Substitutions in a minibinder against an actinomycete helix-turn-helix protein

An arginine, long and positively charged, projected from a helix at the binding site on the target, an HTH cro/C1-type domain-containing protein from Actinomycetes. Near it lay a short loop and a second helix beginning with adjacent alanines. The starting design, a 91-residue minibinder, faced this surface mainly with its β-strands. All structures and binding effects described here were computed, not measured.

Target sequence: MPRRERPLDPGDSDLLRFATDLRRLREKAGGPSYRAMATRAHYSAASLSEAAGGRRLPTRSLTLAYVRVCGGNLAEWEQRWRRLVSGACPVRRPCC

Starting binder sequence: MPNVFEYEDDDYRIRIEYVDEELGKFIGEAVYRDENGNYREETYEFEILYGDVYYFDENDNIYEYDEDDPDYDPVMRLMARLLIEFDRLLQ

Here is the predicted structure of the unmutated complex.
Amino acid sequence: MPRRERPLDPGDSDLLRFATDLRRLREKAGGPSYRAMATRAHYSAASLSEAAGGRRLPTRSLTLAYVRVCGGNLAEWEQRWRRLVSGACPVRRPCC
Amino acid sequence: MPNVFEYEDDDYRIRIEYVDEELGKFIGEAVYRDENGNYREETYEFEILYGDVYYFDENDNIYEYDEDDPDYDPVMRLMARLLIEFDRLLQ
Repeated sequence: MPRRERPLDPGDSDLLRFATDLRRLREKAGGPSYRAMATRAHYSAASLSEAAGGRRLPTRSLTLAYVRVCGGNLAEWEQRWRRLVSGACPVRRPCC
Repeated sequence: MPNVFEYEDDDYRIRIEYVDEELGKFIGEAVYRDENGNYREETYEFEILYGDVYYFDENDNIYEYDEDDPDYDPVMRLMARLLIEFDRLLQ
């Protein structure tokens, strides 16, 4: 199989679930706007919105800032983030 | 270093100010006449993240600008294009 075609990332559904759970955490926190969160998080509203966008894994720091502002469990979310990072293993064998 | 980008044509006068370099924040002001001849002065808040333009609605919701979306007002399209141009000049 040629290296050019990206195989499905084993963590694609996990990334969407991570984003969905960040959105739920925000809802539990009273649904603050991303602008309101940005002031406390010291990240842009665009960055916080993109963190829960499900298109890419946010950085560790952005994740924890989002979670902290929403009153979530930092240790739990750091562990979840670390599992997603380690689950993004390199695409295997060159073929073709 | 100028933090302001100004544009004017027969229809629009636009000023974009780069207000927070760390967070990629801009304020855009537009003065124009709408299709009914009414004078408009509008202020827009934008953020840029990785070359993508983000904007806010009146309820403080944030959206990513999609240039292929047919539903934007002409002034919004112009603002977004000028913002992208200004951001490139700042690089």

Each mutant was made from the best binder so far, called the incumbent, and was compared with it. The starting design was the first incumbent.

Scoring of E47D with Y54F placed the mutant far below the incumbent in predicted affinity. Binder Glu47, on strand 4, had hydrogen-bonded to the backbone of target Ala45 and Ala46 and packed against both. The shorter Asp47 kept the hydrogen bonding but no longer packed against Ala45. On strand 5, Phe54 retained the tyrosine's contact with target Ala46 and added Glu50. Elsewhere, the binder gained a contact with target Ser49 but lost packing at Ser44 and a hydrogen bond to Ser33. This mutant alone could not separate the substitutions.

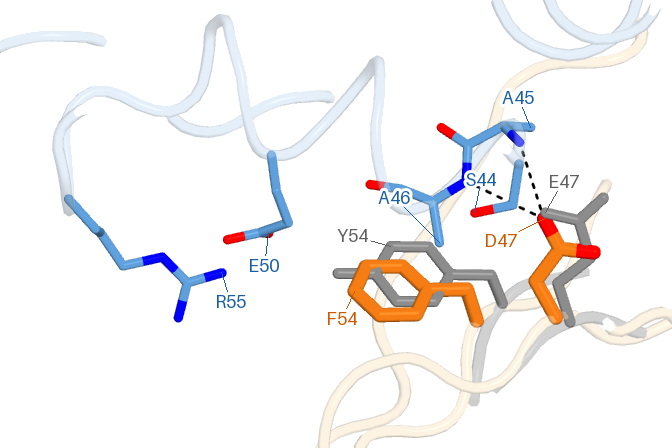
E47D and Y54F near target Ala45, Ala46 and Glu50, with old side chains in gray, new ones in orange and target residues in blue. Here and below, any dashes link polar atoms that lie close in one sampled model; the text counts only contacts that most of the models share.

After F56L, the binder showed a large loss in predicted affinity. Its Phe56, on strand 5, had rested against target Arg35 and Ala45, whereas the leucine mutant could not be placed reliably on the target. A flat aromatic ring probably covered the arginine and the neighboring methyl group better than a smaller, branched chain could.

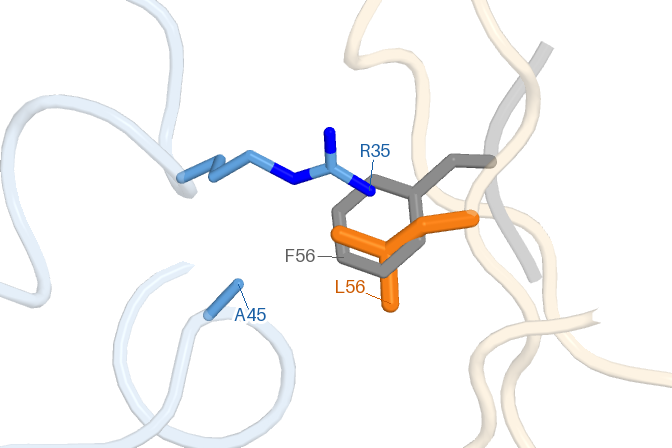
F56L beside target Arg35 and Ala45.

When E47Q was put into the binder, computed affinity fell steeply. Gln47 hydrogen-bonded to the backbone of target Ala46 but lost the bond to Ala45 and the packing against both, and binder Leu23 lost contact with target Tyr43. Backbone NH groups at the start of a helix often welcome a carboxylate, so length without the negative charge was apparently insufficient.

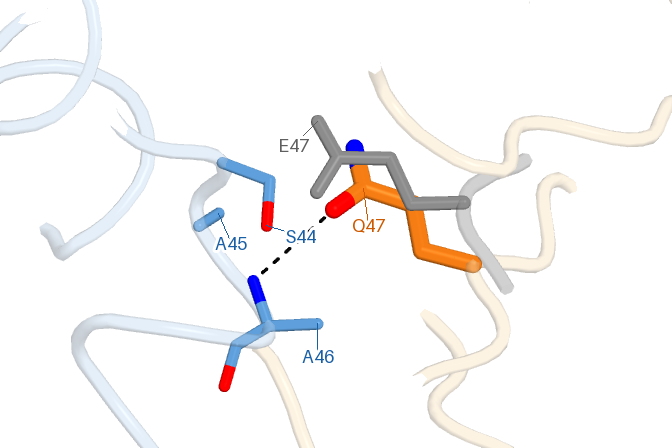
E47Q beside target Ser44, Ala45 and Ala46.

With I62R, predicted affinity dropped sharply. Binder Ile62, on strand 6, had packed against target Tyr34, Ala45 and Ala46, and no dependable pose emerged with arginine. A long, charged side chain was probably ill suited to this largely nonpolar patch.

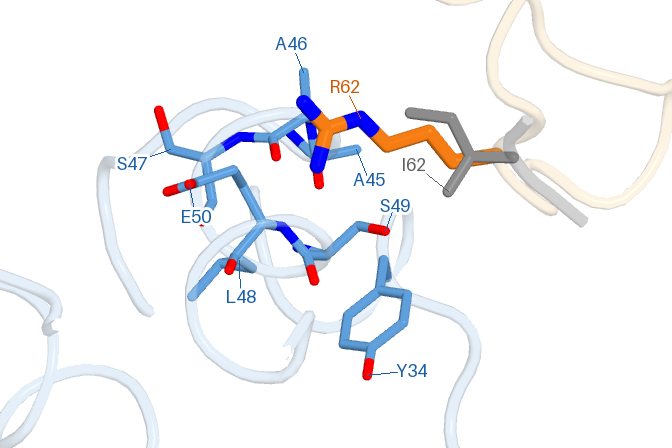
I62R, laid onto the earlier design's pose, near target Tyr34, Ala45 and Ala46.

Carrying E45N, the binder was expected to bind less tightly than the incumbent. Its Glu45, on strand 4, had formed a salt bridge with target Arg35, against which the neutral Asn45 merely packed. The hydrogen bond from binder Asp60 to target Ser33 also disappeared. The lost charge pairing was the likely cause.

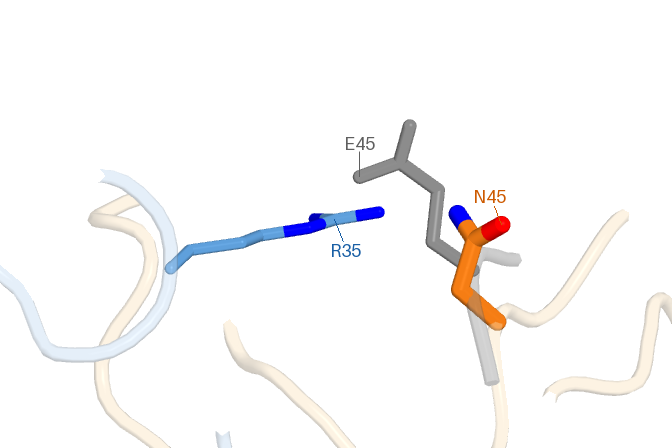
E45N beside target Arg35.

Introduced into the binder, L23Y left predicted affinity about the same. Leu23, in a binder loop, had touched target Tyr43 and Ser44, and the larger tyrosine also reached His42. The wider contact brought no clear benefit, and the incumbent was retained.

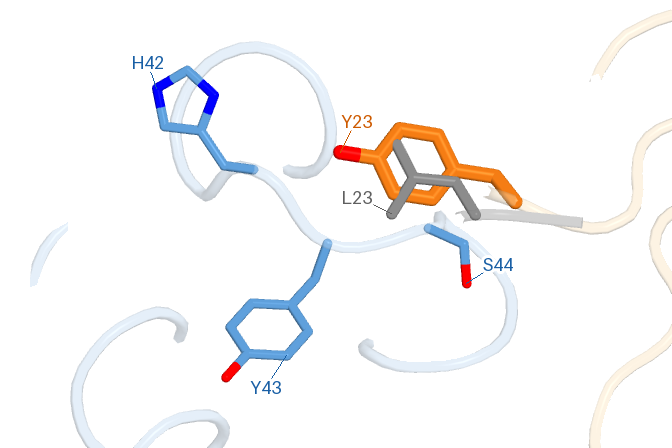
L23Y beside target His42, Tyr43 and Ser44.

Scoring of E45V put its predicted affinity far below the incumbent's. The valine mutant had no trustworthy pose. Short and nonpolar, valine could not reproduce the salt bridge to target Arg35, and perhaps offered less compensating contact than asparagine had.

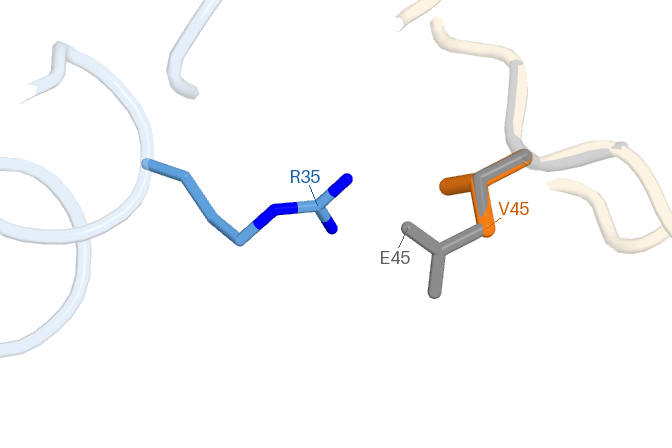
E45V, laid onto the earlier design's pose, beside target Arg35.

After L49R, the binder showed a severe loss in computed affinity. Its Leu49, on strand 4, had packed against target Ala46, Ser47 and Glu50. Although arginine might in principle have paired with Glu50, the mutant's position on the target was uncertain, suggesting that nonpolar fit mattered more here than charge complementarity.

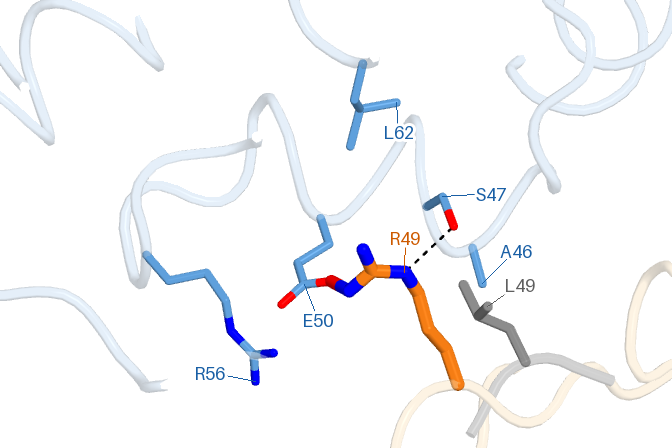
L49R near target Ala46, Ser47 and Glu50.

When Y50D and Y54F were put into the binder together, predicted affinity rose. Asp50, in a binder loop, only grazed target Arg56, as the tyrosine had, but placed a negative charge near it. Phe54 again packed against target Glu50 as well as Ala46. Either substitution could have contributed, and both were carried forward in the new incumbent. The presence of Y54F here also pointed to E47D as the likelier source of the first mutant's loss.

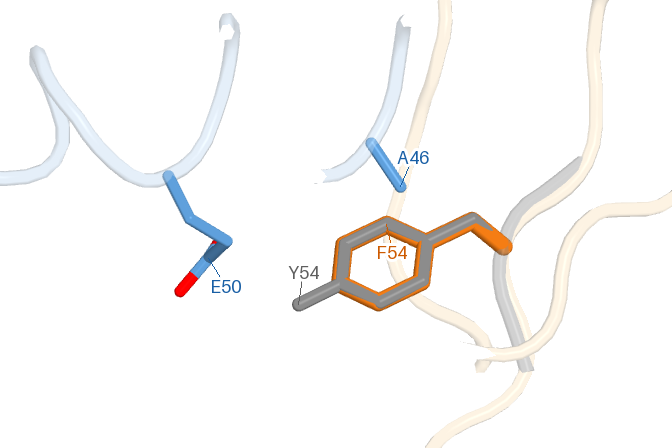
Y54F beside target Ala46 and Glu50, with the old binder laid onto the new pose.

With E64D and M76R, computed affinity fell below that of the new incumbent. On binder strand 6, Asp64 kept the salt bridge to target Arg55 and avoided the glutamate's close approach to the like-charged target Glu50. Position 76, in the binder's helix, made no persistent target contact with either side chain. Binder Tyr63 lost its packing against target Arg3 and Arg4, but the contacts did not clearly explain the decline or assign it to either substitution.

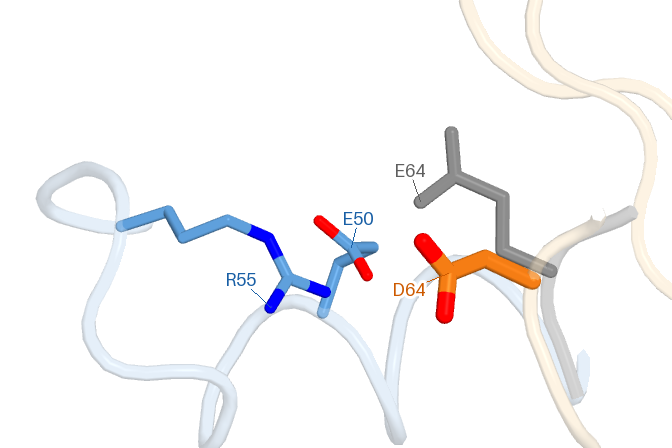
E64D beside target Glu50 and Arg55.

Carrying E45Y, the binder had a lower predicted affinity. Tyr45 packed against target Arg35 in place of the salt bridge, while binder Leu23 lost contact with target Ser44, and binder Tyr63 with target Arg4. As with asparagine, neutral contact seemed an incomplete replacement for charge pairing.

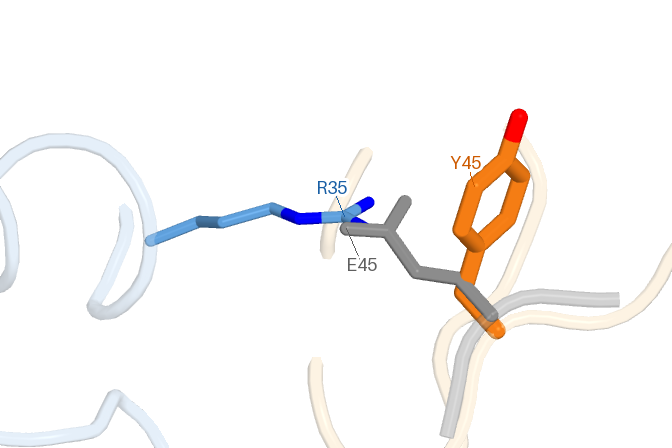
E45Y beside target Arg35.

Introduced together, E45A and E47N gave a severely compromised predicted affinity, and no reliable complex was obtained. The pair removed both the carboxylate that paired with target Arg35 and the one that met the backbone of target Ala45 and Ala46. Either removal could have been damaging.

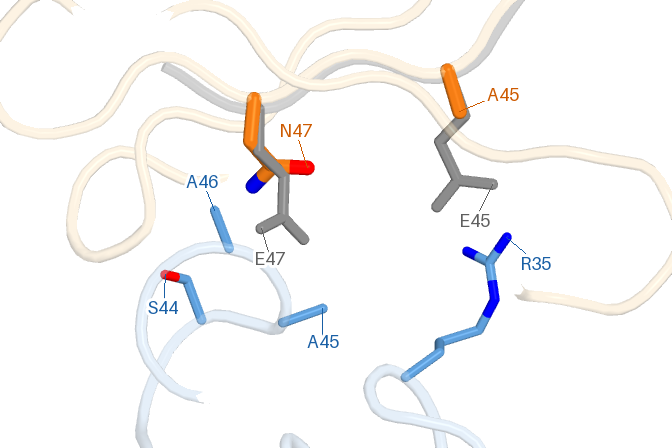
E45A and E47N, laid onto the earlier design's pose, near target Arg35, Ala45 and Ala46.

Scoring of M1G with E47Y placed the mutant far below the incumbent in predicted affinity, with its pose in doubt. Binder Met1 had made no lasting contact with the target, so suspicion fell mainly on Tyr47, a bulky neutral ring where glutamate had hydrogen-bonded to the target backbone. That substitution was not tested alone.

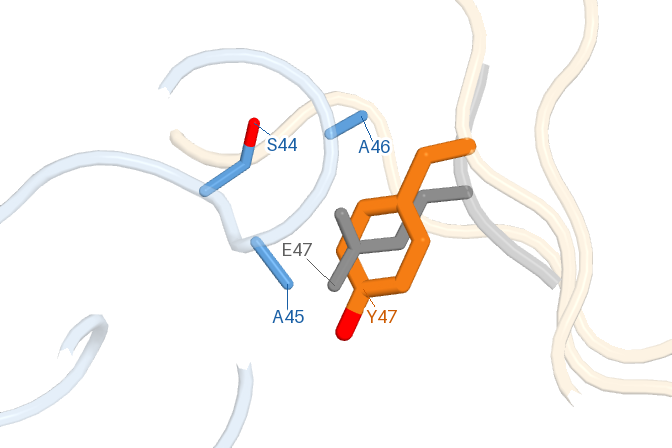
E47Y near target Ser44, Ala45 and Ala46.

After E47M and Y55G, the binder showed a large predicted loss in affinity and no well-supported pose. Methionine offered a reach similar to glutamate's but no carboxylate for the target backbone. Binder Tyr55 had only brushed target Arg3, yet glycine could have destabilized strand 5, so the cause remained ambiguous.

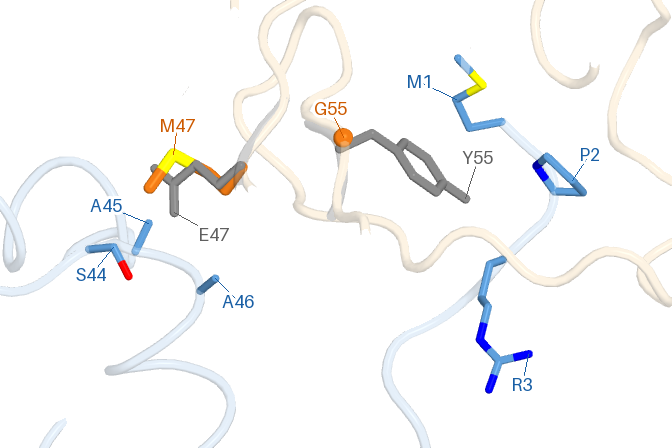
E47M and Y55G, laid onto the earlier design's pose, near target Arg3, Ala45 and Ala46.

When Y44T and E47L were put into the binder, computed affinity fell heavily, and the binding mode was unresolved. Binder Tyr44, on strand 4, had not touched the target consistently, while the leucine side chain could not hydrogen-bond to target Ala45 or Ala46. Although confounded by the second substitution, the result matched that of every other mutant lacking Glu47.

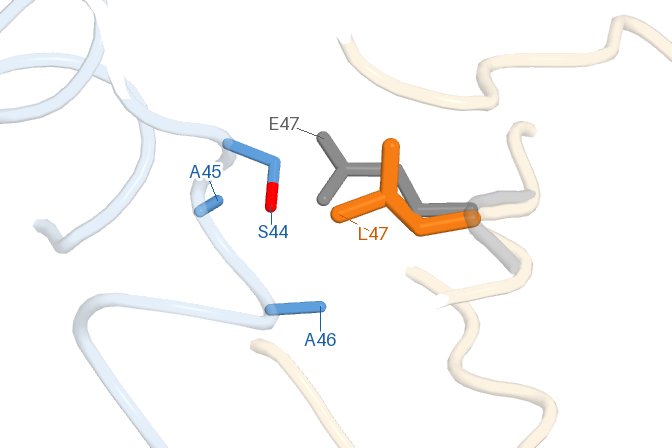
E47L, laid onto the earlier design's pose, near target Ser44, Ala45 and Ala46.

With L49V, predicted affinity declined greatly. In the incumbent, binder Leu49 packed against target Ala46 and Glu50, but the shorter valine reached only Ala46. Binder Leu23 lost contact with target Tyr43, and binder Glu47 its packing against target Ala45. Binder Asp52 also replaced Glu64 as the like charge near target Glu50. Together with L49R, this suggested that the position needed both leucine's reach and its nonpolar character.

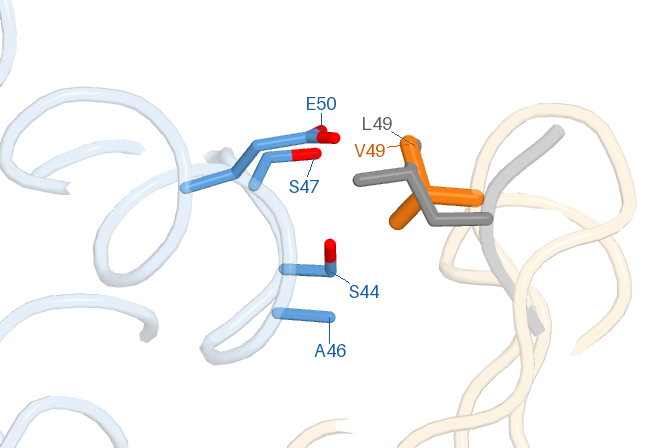
L49V near target Ala46, Ser47 and Glu50.

Carrying L23F, the binder was predicted to bind more tightly, and this mutant became the incumbent. Phe23 added target His42 to the leucine's contacts with Tyr43 and Ser44, although binder Tyr63 no longer packed against target Arg3 and Arg4. Tyrosine had reached the same residues without a clear gain, so the contacts alone did not explain the difference. Its hydroxyl may have been costly to bury, but it was also tested in an earlier incumbent.

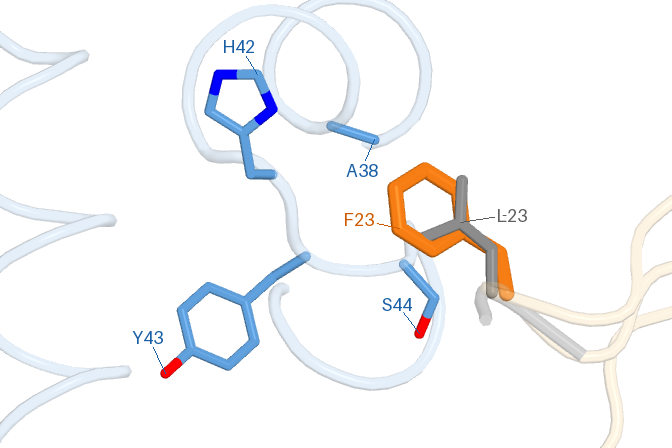
L23F beside target His42, Tyr43 and Ser44.

The best design overall carried L23F, Y50D and Y54F, and exceeded the starting design in predicted affinity. Its interface was modelled with confidence and included a salt bridge between binder Asp50 and target Arg56.

Final binder sequence: MPNVFEYEDDDYRIRIEYVDEEFGKFIGEAVYRDENGNYREETYEFEILDGDVFYFDENDNIYEYDEDDPDYDPVMRLMARLLIEFDRLLQ

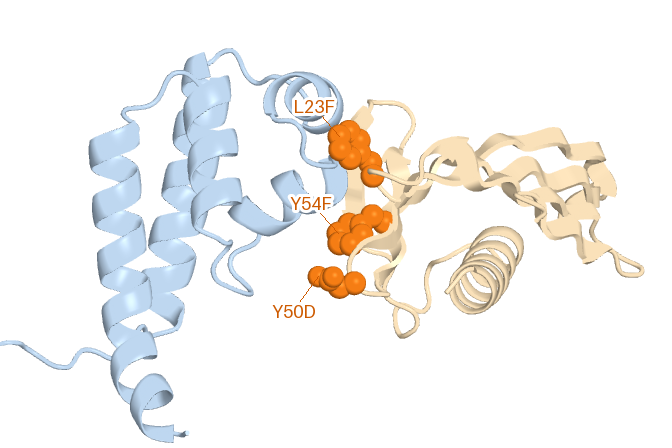
The final complex, with the target in pale blue, the binder in pale orange and side chains that differ from the start as orange spheres.

The predictions favored a binder that combined well-placed carboxylates with close nonpolar packing around target Ala45 and Ala46. Binder position 47 called for glutamate, apparently for both its charge and its length, to meet the backbone of those alanines. Position 45 favored glutamate opposite target Arg35. The preferred packing residues were binder Leu49 against target Ala46, Ser47 and Glu50, binder Phe56 against target Arg35 and Ala45, and binder Ile62 against target Tyr34 and the alanines. Phenylalanine was favored at position 23, along the target loop from His42 to Ser44. Binder Asp50 and Phe54 were supported only as a pair, while the salt bridges from binder Asp60 to target Arg35 and from binder Glu64 to target Arg55 were never tested in isolation. The predictions argued against neutral residues at binder positions 45 and 47, shorter side chains at 47, 49 and 56, and arginine at 49 or 62.